Designing a nanobody against a Pediococcus acyltransferase

Target, acyl-phosphate glycerol 3-phosphate acyltransferase from Pediococcus, possibly one domain of it: MTFKNRRVLKDYQNQGYFLYGNHTQPVGDVLTPRHISPFKSMYTLASPANLGLPILGPMLTMGGAIIVPDSWRKLREFDRIVKKRIDQKHGIMIYPEAHVWPYYTKIRPFPDSAFHYPIQLQAPSFCVTTTYQKRKFGSKPRRTVYIDGPFLPKANLNKKAQQEHLHQEIYNCMVKRSRSSTYEYIKYQKKGEEA
Starting binder, a nanobody: QVQLQESGGGSVQPGGSLTLSCAASGYTSSISIMGWFRQAPGKENEGVAAILIPFGIITYADSVKGRFTISRDNAKDTVYLRMNSLKPEDTAIYYCASSVMDVATDEDYEYWGQGTQVTVSS

The target belongs to a family of enzymes that help build membrane phospholipids. Numbering runs sequentially along each chain shown. No experiment stands behind what follows: the structures are modelled, and every effect on binding is a computed prediction.

The site on the target mixes grease and charge. Helical residues W72, L75 and F78 offer hydrophobic surface, with V68 in a loop and L45 and I94 in strands nearby. Among them sit charged residues: R76, R80 and K83 are basic, D79 is acidic. Helical H116, Y117, Q120 and L121 complete the surface.

In the starting model, the binder's CDR1 places I33 against L75 and hydrogen-bonds S32 to D79. In CDR2, L52 meets F78, F55 reaches L45, F78, I94 and Y117, and I57 covers V68. CDR3 lays M101 over the helices, makes several backbone hydrogen bonds to R76 and R80, and pairs E110 with R76 in a salt bridge.

Each mutant below is built on the best sequence so far, the parent sequence, and replaces it only if it is predicted to be better.

1. The first mutant carries L52->Q in CDR2. In the parent sequence, L52 rests against the target's F78. The predicted effect is strongly negative, and the parent sequence stays. The model no longer settles on a reliable placement for the binder, so there are no new contacts to read. A likely reason is polarity: glutamine's amide is a poor partner for an aromatic ring.

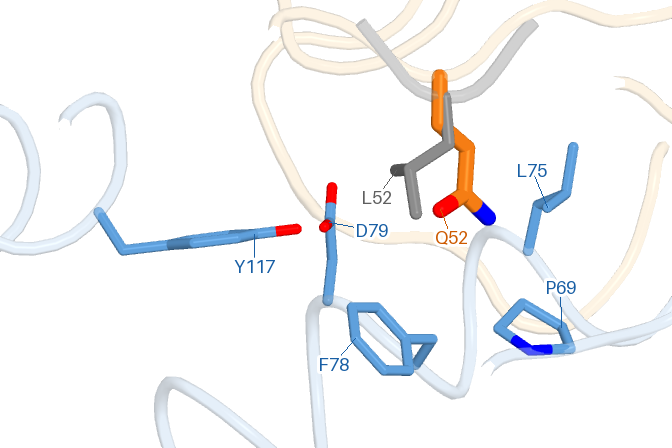
Close-up of L52->Q, with the mutant laid onto the earlier design's pose: old side chain gray, new one orange, and target residues P69, L75, F78, D79 and Y117 blue. Only one of the repeated predictions is pictured each time, with dashes for its possible hydrogen bonds; the text counts only contacts that most of the models share.

2. Next come two substitutions, I33->Y in CDR1 and T105->W in CDR3. I33 sits on the target's L75, while T105 hydrogen-bonds to R80 through its backbone. Together they are predicted to be very harmful, and the parent sequence is kept. Again the binding pose becomes unreliable. Both new side chains are much bulkier, which may be hard to accommodate, but the pair can't be separated.

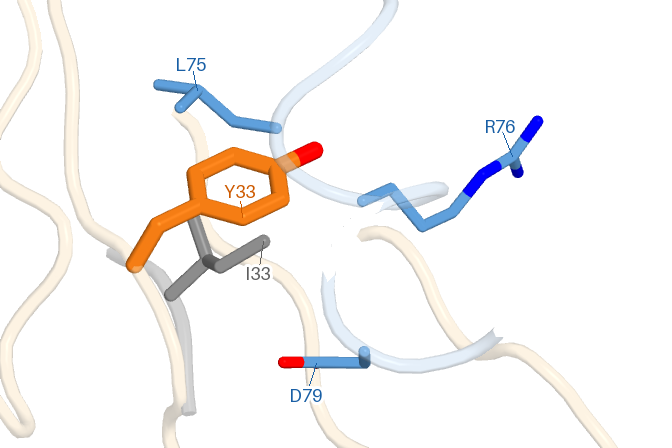
Close-up of I33->Y with target residues L75, R76 and D79.

3. Now a single substitution in CDR3, M101->L. The methionine spans the target's D79, V82, K83, Y117 and L121. This change is predicted to be harmless, neither gain nor loss, so the parent sequence remains. Leucine keeps D79, Y117 and L121 but gives up V82 and K83. Presumably one flexible hydrophobic side chain stands in well enough for another.

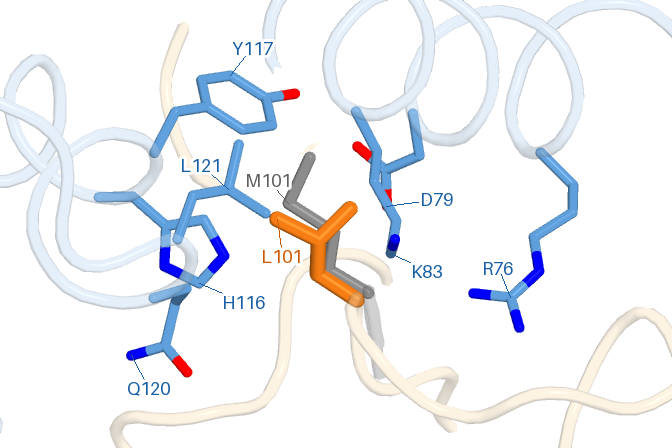
Close-up of M101->L with target residues R76, D79, K83, H116, Y117, Q120 and L121.

4. This mutant combines S30->L in CDR1 with T59->E in CDR2. S30 only grazes the target's H116 and Q120. T59 lies against S71, W72 and L75, and its side chain hydrogen-bonds to the backbone of W72. The modelled interface deteriorates, and the parent sequence holds. E59 gains a salt bridge with K74 but loses W72, and the whole pose shifts, with M101 leaving Y117. The new charge pairing apparently doesn't repay what is lost, though the share of each substitution is unknown.

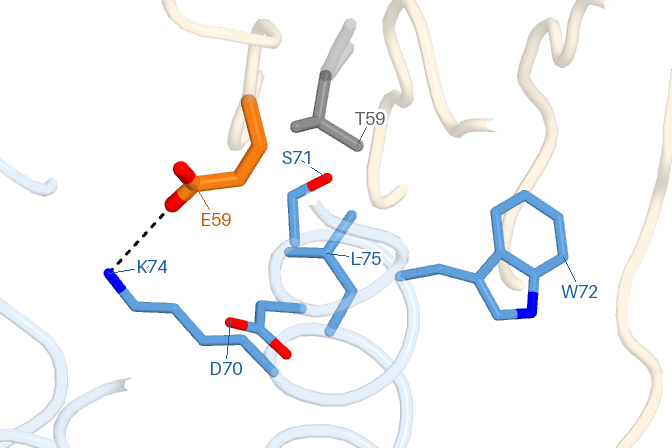
Close-up of T59->E with target residues D70, S71, W72, K74 and L75.

5. Here I33->L in CDR1 joins V103->I in CDR3. I33 touches the target's L75; V103 hydrogen-bonds to R76 through its backbone. The predicted effect is negative, and the parent sequence is unchanged. Yet both contacts survive, and S30 and T59 even gain hydrogen bonds, to Q120 and to the backbone of D70. The contacts don't explain this result.

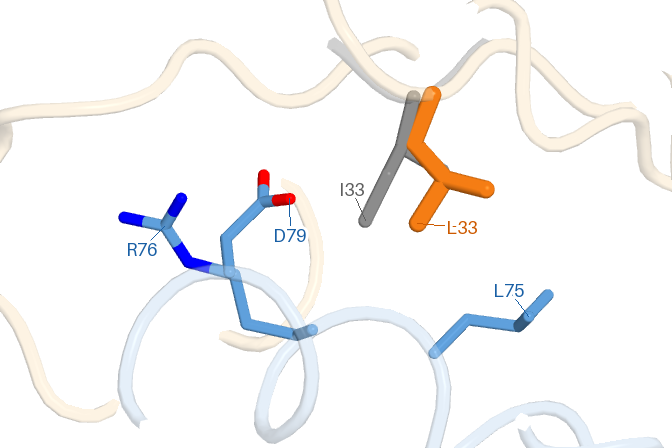
Close-up of I33->L with target residues L75, R76 and D79.

6. The next pair is S32->G in CDR1 and A50->V in CDR2. S32 hydrogen-bonds to the target's D79 and rests on H116; A50 lies only at the edge of W72 and L75. This mutant is predicted to be harmful and is set aside. V50 does make fuller contact with W72 and L75, but G32 has no side chain to offer D79. That lost polar contact is a plausible cost, though the two substitutions were only tested together.

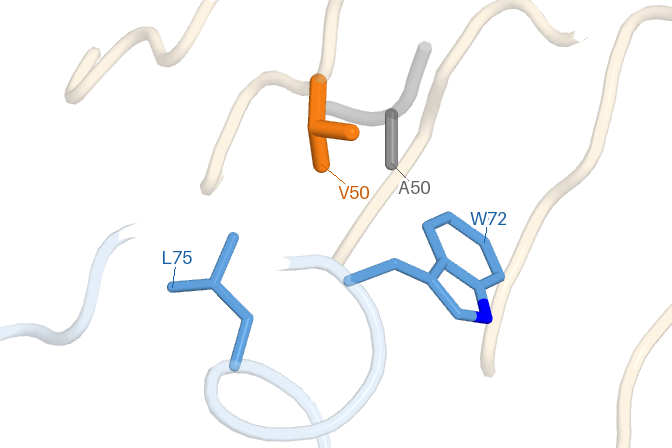
Close-up of A50->V with target residues W72 and L75.

7. A charge reversal follows in CDR3, E107->K. E107 hydrogen-bonds to the target's R80, but through its backbone. The modelled interface neither improves nor deteriorates, and the parent sequence stays. K107 keeps the same backbone hydrogen bond. Since the side chain isn't what makes this contact, its charge probably matters little.

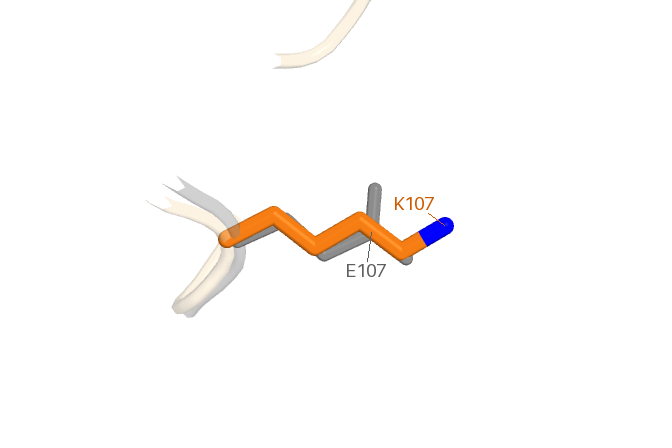
Close-up of E107->K, where no target residue is close enough to be drawn.

8. Two substitutions again: I57->P in CDR2 and Y109->N in CDR3. I57 covers the target's V68, and Y109 lies at the margin of W72 and L75. The predicted effect is strongly negative, so the parent sequence is retained. The model loses a dependable pose. Proline stiffens a backbone and asparagine removes an aromatic ring; either could contribute, and nothing here tells them apart.

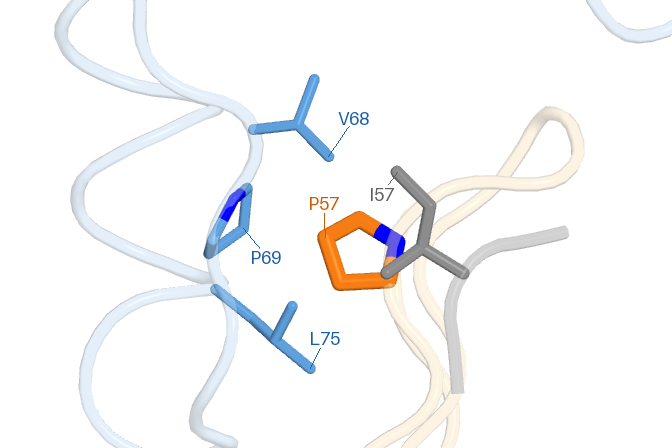
Close-up of I57->P, with the mutant laid onto the earlier design's pose, and target residues V68, P69 and L75.

9. Back to CDR2 for a single substitution, F55->L. The phenylalanine reaches the target's L45, F78, I94 and Y117. The modelled interface improves, and this mutant becomes the parent sequence. L55 keeps L45 and F78 while letting go of I94 and Y117. Nearby, L52 now touches V68 and I57 touches S47. Perhaps the smaller hydrophobic side chain lets its neighbours settle closer.

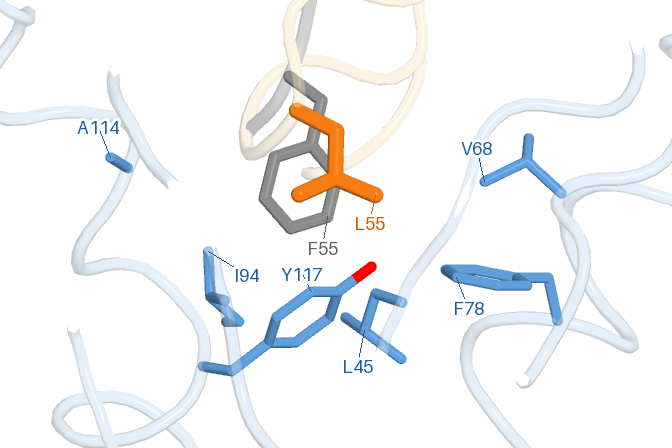
Close-up of F55->L with target residues L45, V68, F78, I94, A114 and Y117.

10. On this new parent sequence, I33->L returns, now with E107->S. I33 still sits on the target's L75, and E107 lies loosely near R76 and R80. The pair is predicted to be harmful, and the parent sequence stands. L33 touches both L75 and R76, but S107 has no lasting contact, and L52 and I57 lose V68 and S47. Losing those CDR2 contacts may be part of the cost; which substitution causes it is unclear.

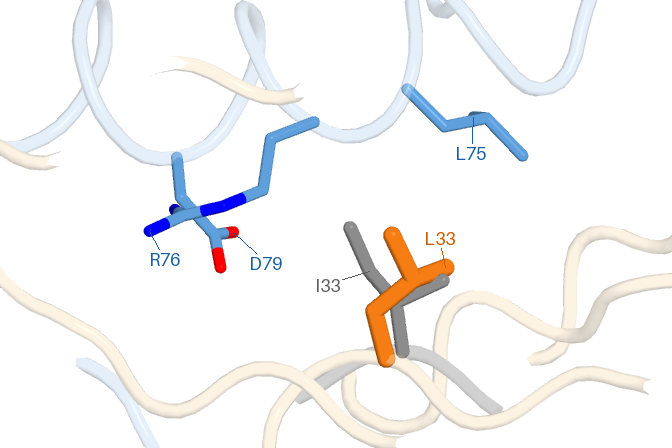
Close-up of I33->L with target residues L75, R76 and D79.

11. Two CDR3 substitutions come next, D106->G and E110->D. D106 is only marginally near the target's R80, whereas E110 forms a salt bridge with R76. The predicted effect is positive, and this mutant takes over as the parent sequence. D110 preserves the salt bridge, so the acid's charge appears to matter more than its length. Elsewhere I33 adds W72 and R76, and A97 meets W72, while S99 loses a hydrogen bond to R76. Credit belongs to the pair, not to either substitution.

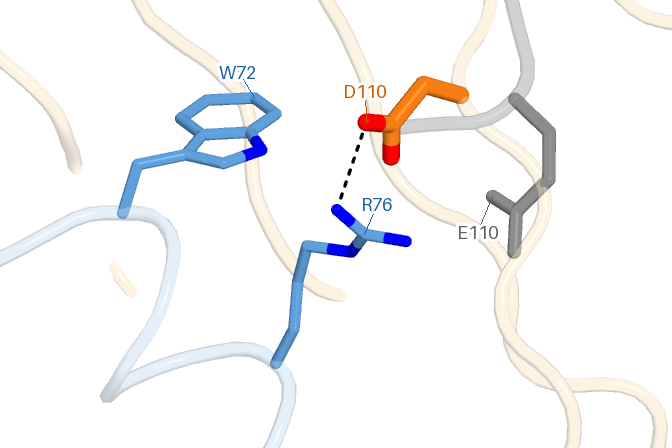
Close-up of E110->D with target residues W72 and R76.

12. This mutant brings G35->N, at the end of CDR1, and G106->R in CDR3. G35 lies near the target's W72, and G106 near R80 and K83, both only lightly. The outcome is predicted to be very harmful; the parent sequence is kept. R106 puts a positive charge close to K83, which should repel it. I33 and A97 also lose W72, and the contribution of N35 can't be isolated.

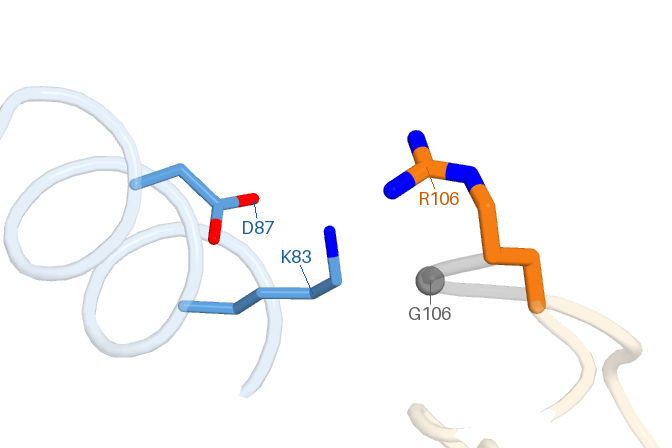
Close-up of G106->R, with the old binder laid onto the new pose, and target residues K83 and D87.

13. Neighbours in CDR3 change together: D102->L and V103->L. D102 lies loosely by the target's K83. V103 now hydrogen-bonds to K83 through its backbone and rests on Q120 and L121. The modelled interface deteriorates, and the parent sequence remains. L103 reproduces every contact of V103, while L102 has no steady one. Removing an acid beside a lysine may hurt, but the contacts give only a thin explanation.

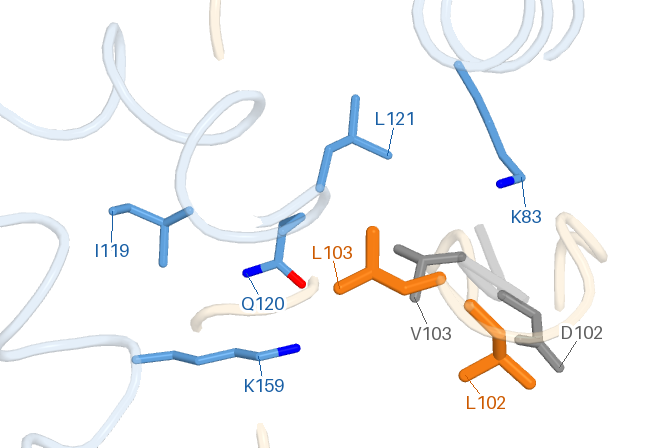
Close-up of V103->L and D102->L with target residues K83, I119, Q120, L121 and K159.

14. Position 33 is now tested alone, with I33->V. In the current parent sequence, I33 touches the target's W72, L75 and R76. The substitution is predicted to be harmful, and the isoleucine stays. V33 keeps W72 and L75 but no longer reaches R76, and the binder's D108 loses its salt bridge with R76. Valine is one carbon shorter, which fits the missing reach.

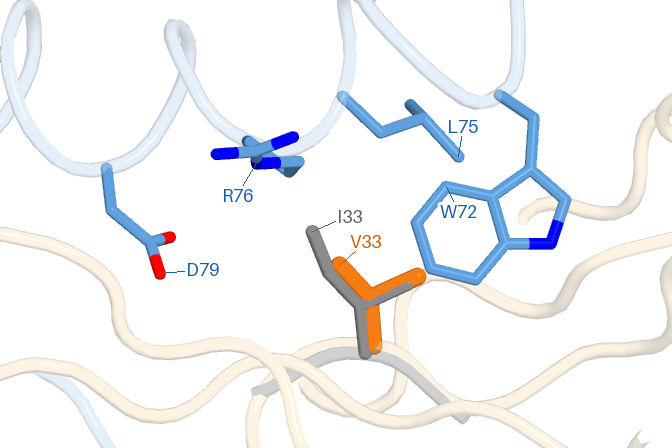
Close-up of I33->V with target residues W72, L75, R76 and D79.

15. L52->N in CDR2 is paired with G106->D in CDR3. L52 now covers the target's V68, L75 and F78; G106 sits lightly by R80 and K83. The predicted effect is negative, and the parent sequence survives. There are gains: N52 hydrogen-bonds to Y117, and D106 forms a salt bridge with K83. Still, three hydrophobic contacts disappear, and V103 loses its backbone hydrogen bond to K83. The new polar contacts seem not to make up for the lost grease.

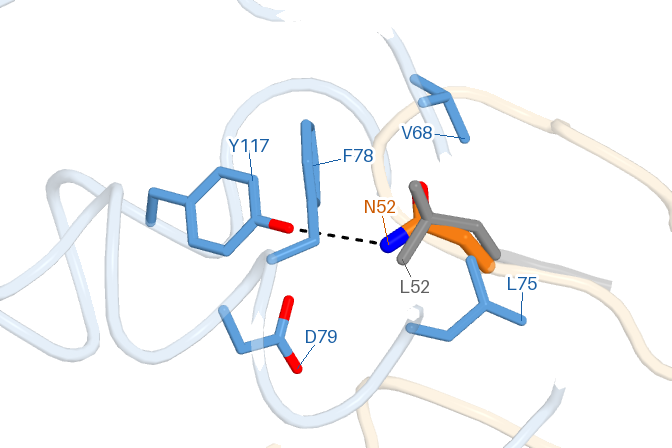
Close-up of L52->N with target residues V68, L75, F78, D79 and Y117.

16. Last, D102->W in CDR3, on its own. D102 lies loosely by the target's K83. This substitution is predicted to be very harmful, so the parent sequence is retained. W102 merely brushes Q120, and the pose shifts: I33 loses W72, V103 loses its hydrogen bond to K83, and D108 no longer rests on R76. A large aromatic side chain in place of a small acid probably disturbs the surrounding fit.

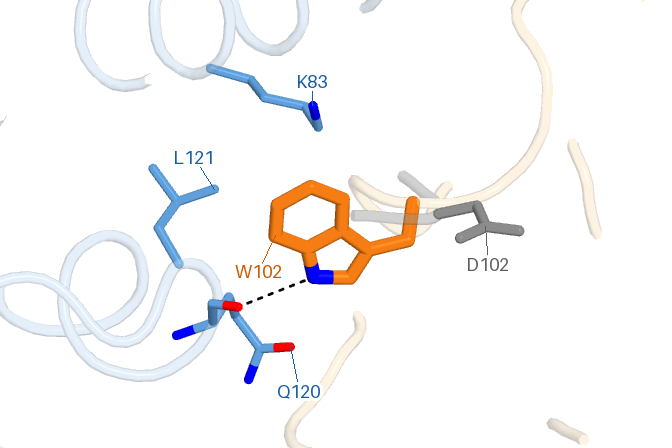
Close-up of D102->W with target residues K83, Q120 and L121.

The overall best is therefore the mutant carrying F55->L, D106->G and E110->D, predicted to be far better than the starting binder, with a confidently modelled interface.

Final binder: QVQLQESGGGSVQPGGSLTLSCAASGYTSSISIMGWFRQAPGKENEGVAAILIPLGIITYADSVKGRFTISRDNAKDTVYLRMNSLKPEDTAIYYCASSVMDVATGEDYDYWGQGTQVTVSS

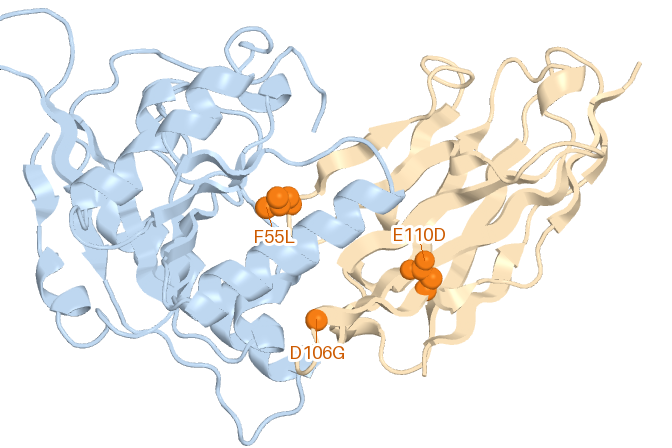
The whole final complex, target pale blue and binder pale orange, with the side chains that differ from the start as orange spheres.

What does this target want from a binder? The predictions favor a hydrophobic core set against W72, L75, F78 and V68. At position 33 they favor isoleucine: valine alone is worse, and leucine and tyrosine also fare worse, though always alongside other substitutions. Position 52 wants leucine; glutamine alone is very harmful, and asparagine does badly in a pair. Position 55 prefers leucine to phenylalanine, and position 101 accepts methionine or leucine.

Around that core, acids suit the target's basic residues. Position 110 should carry one to pair with R76, and aspartate serves there at least within a successful pair. Aspartate is also favored at 102, where tryptophan alone is very harmful. At 106, glycine belongs to the best sequence; arginine near K83 looks risky, but was never tested alone. Serine at 32 and threonine at 59 look worth keeping, with the same doubt. Position 107 tolerates a charge reversal, so its side chain seems to matter little.

What the predictions advise against is polar side chains in the greasy core, added bulk where the fit is close, and the assumption that a new salt bridge or hydrogen bond will pay for lost hydrophobic contact.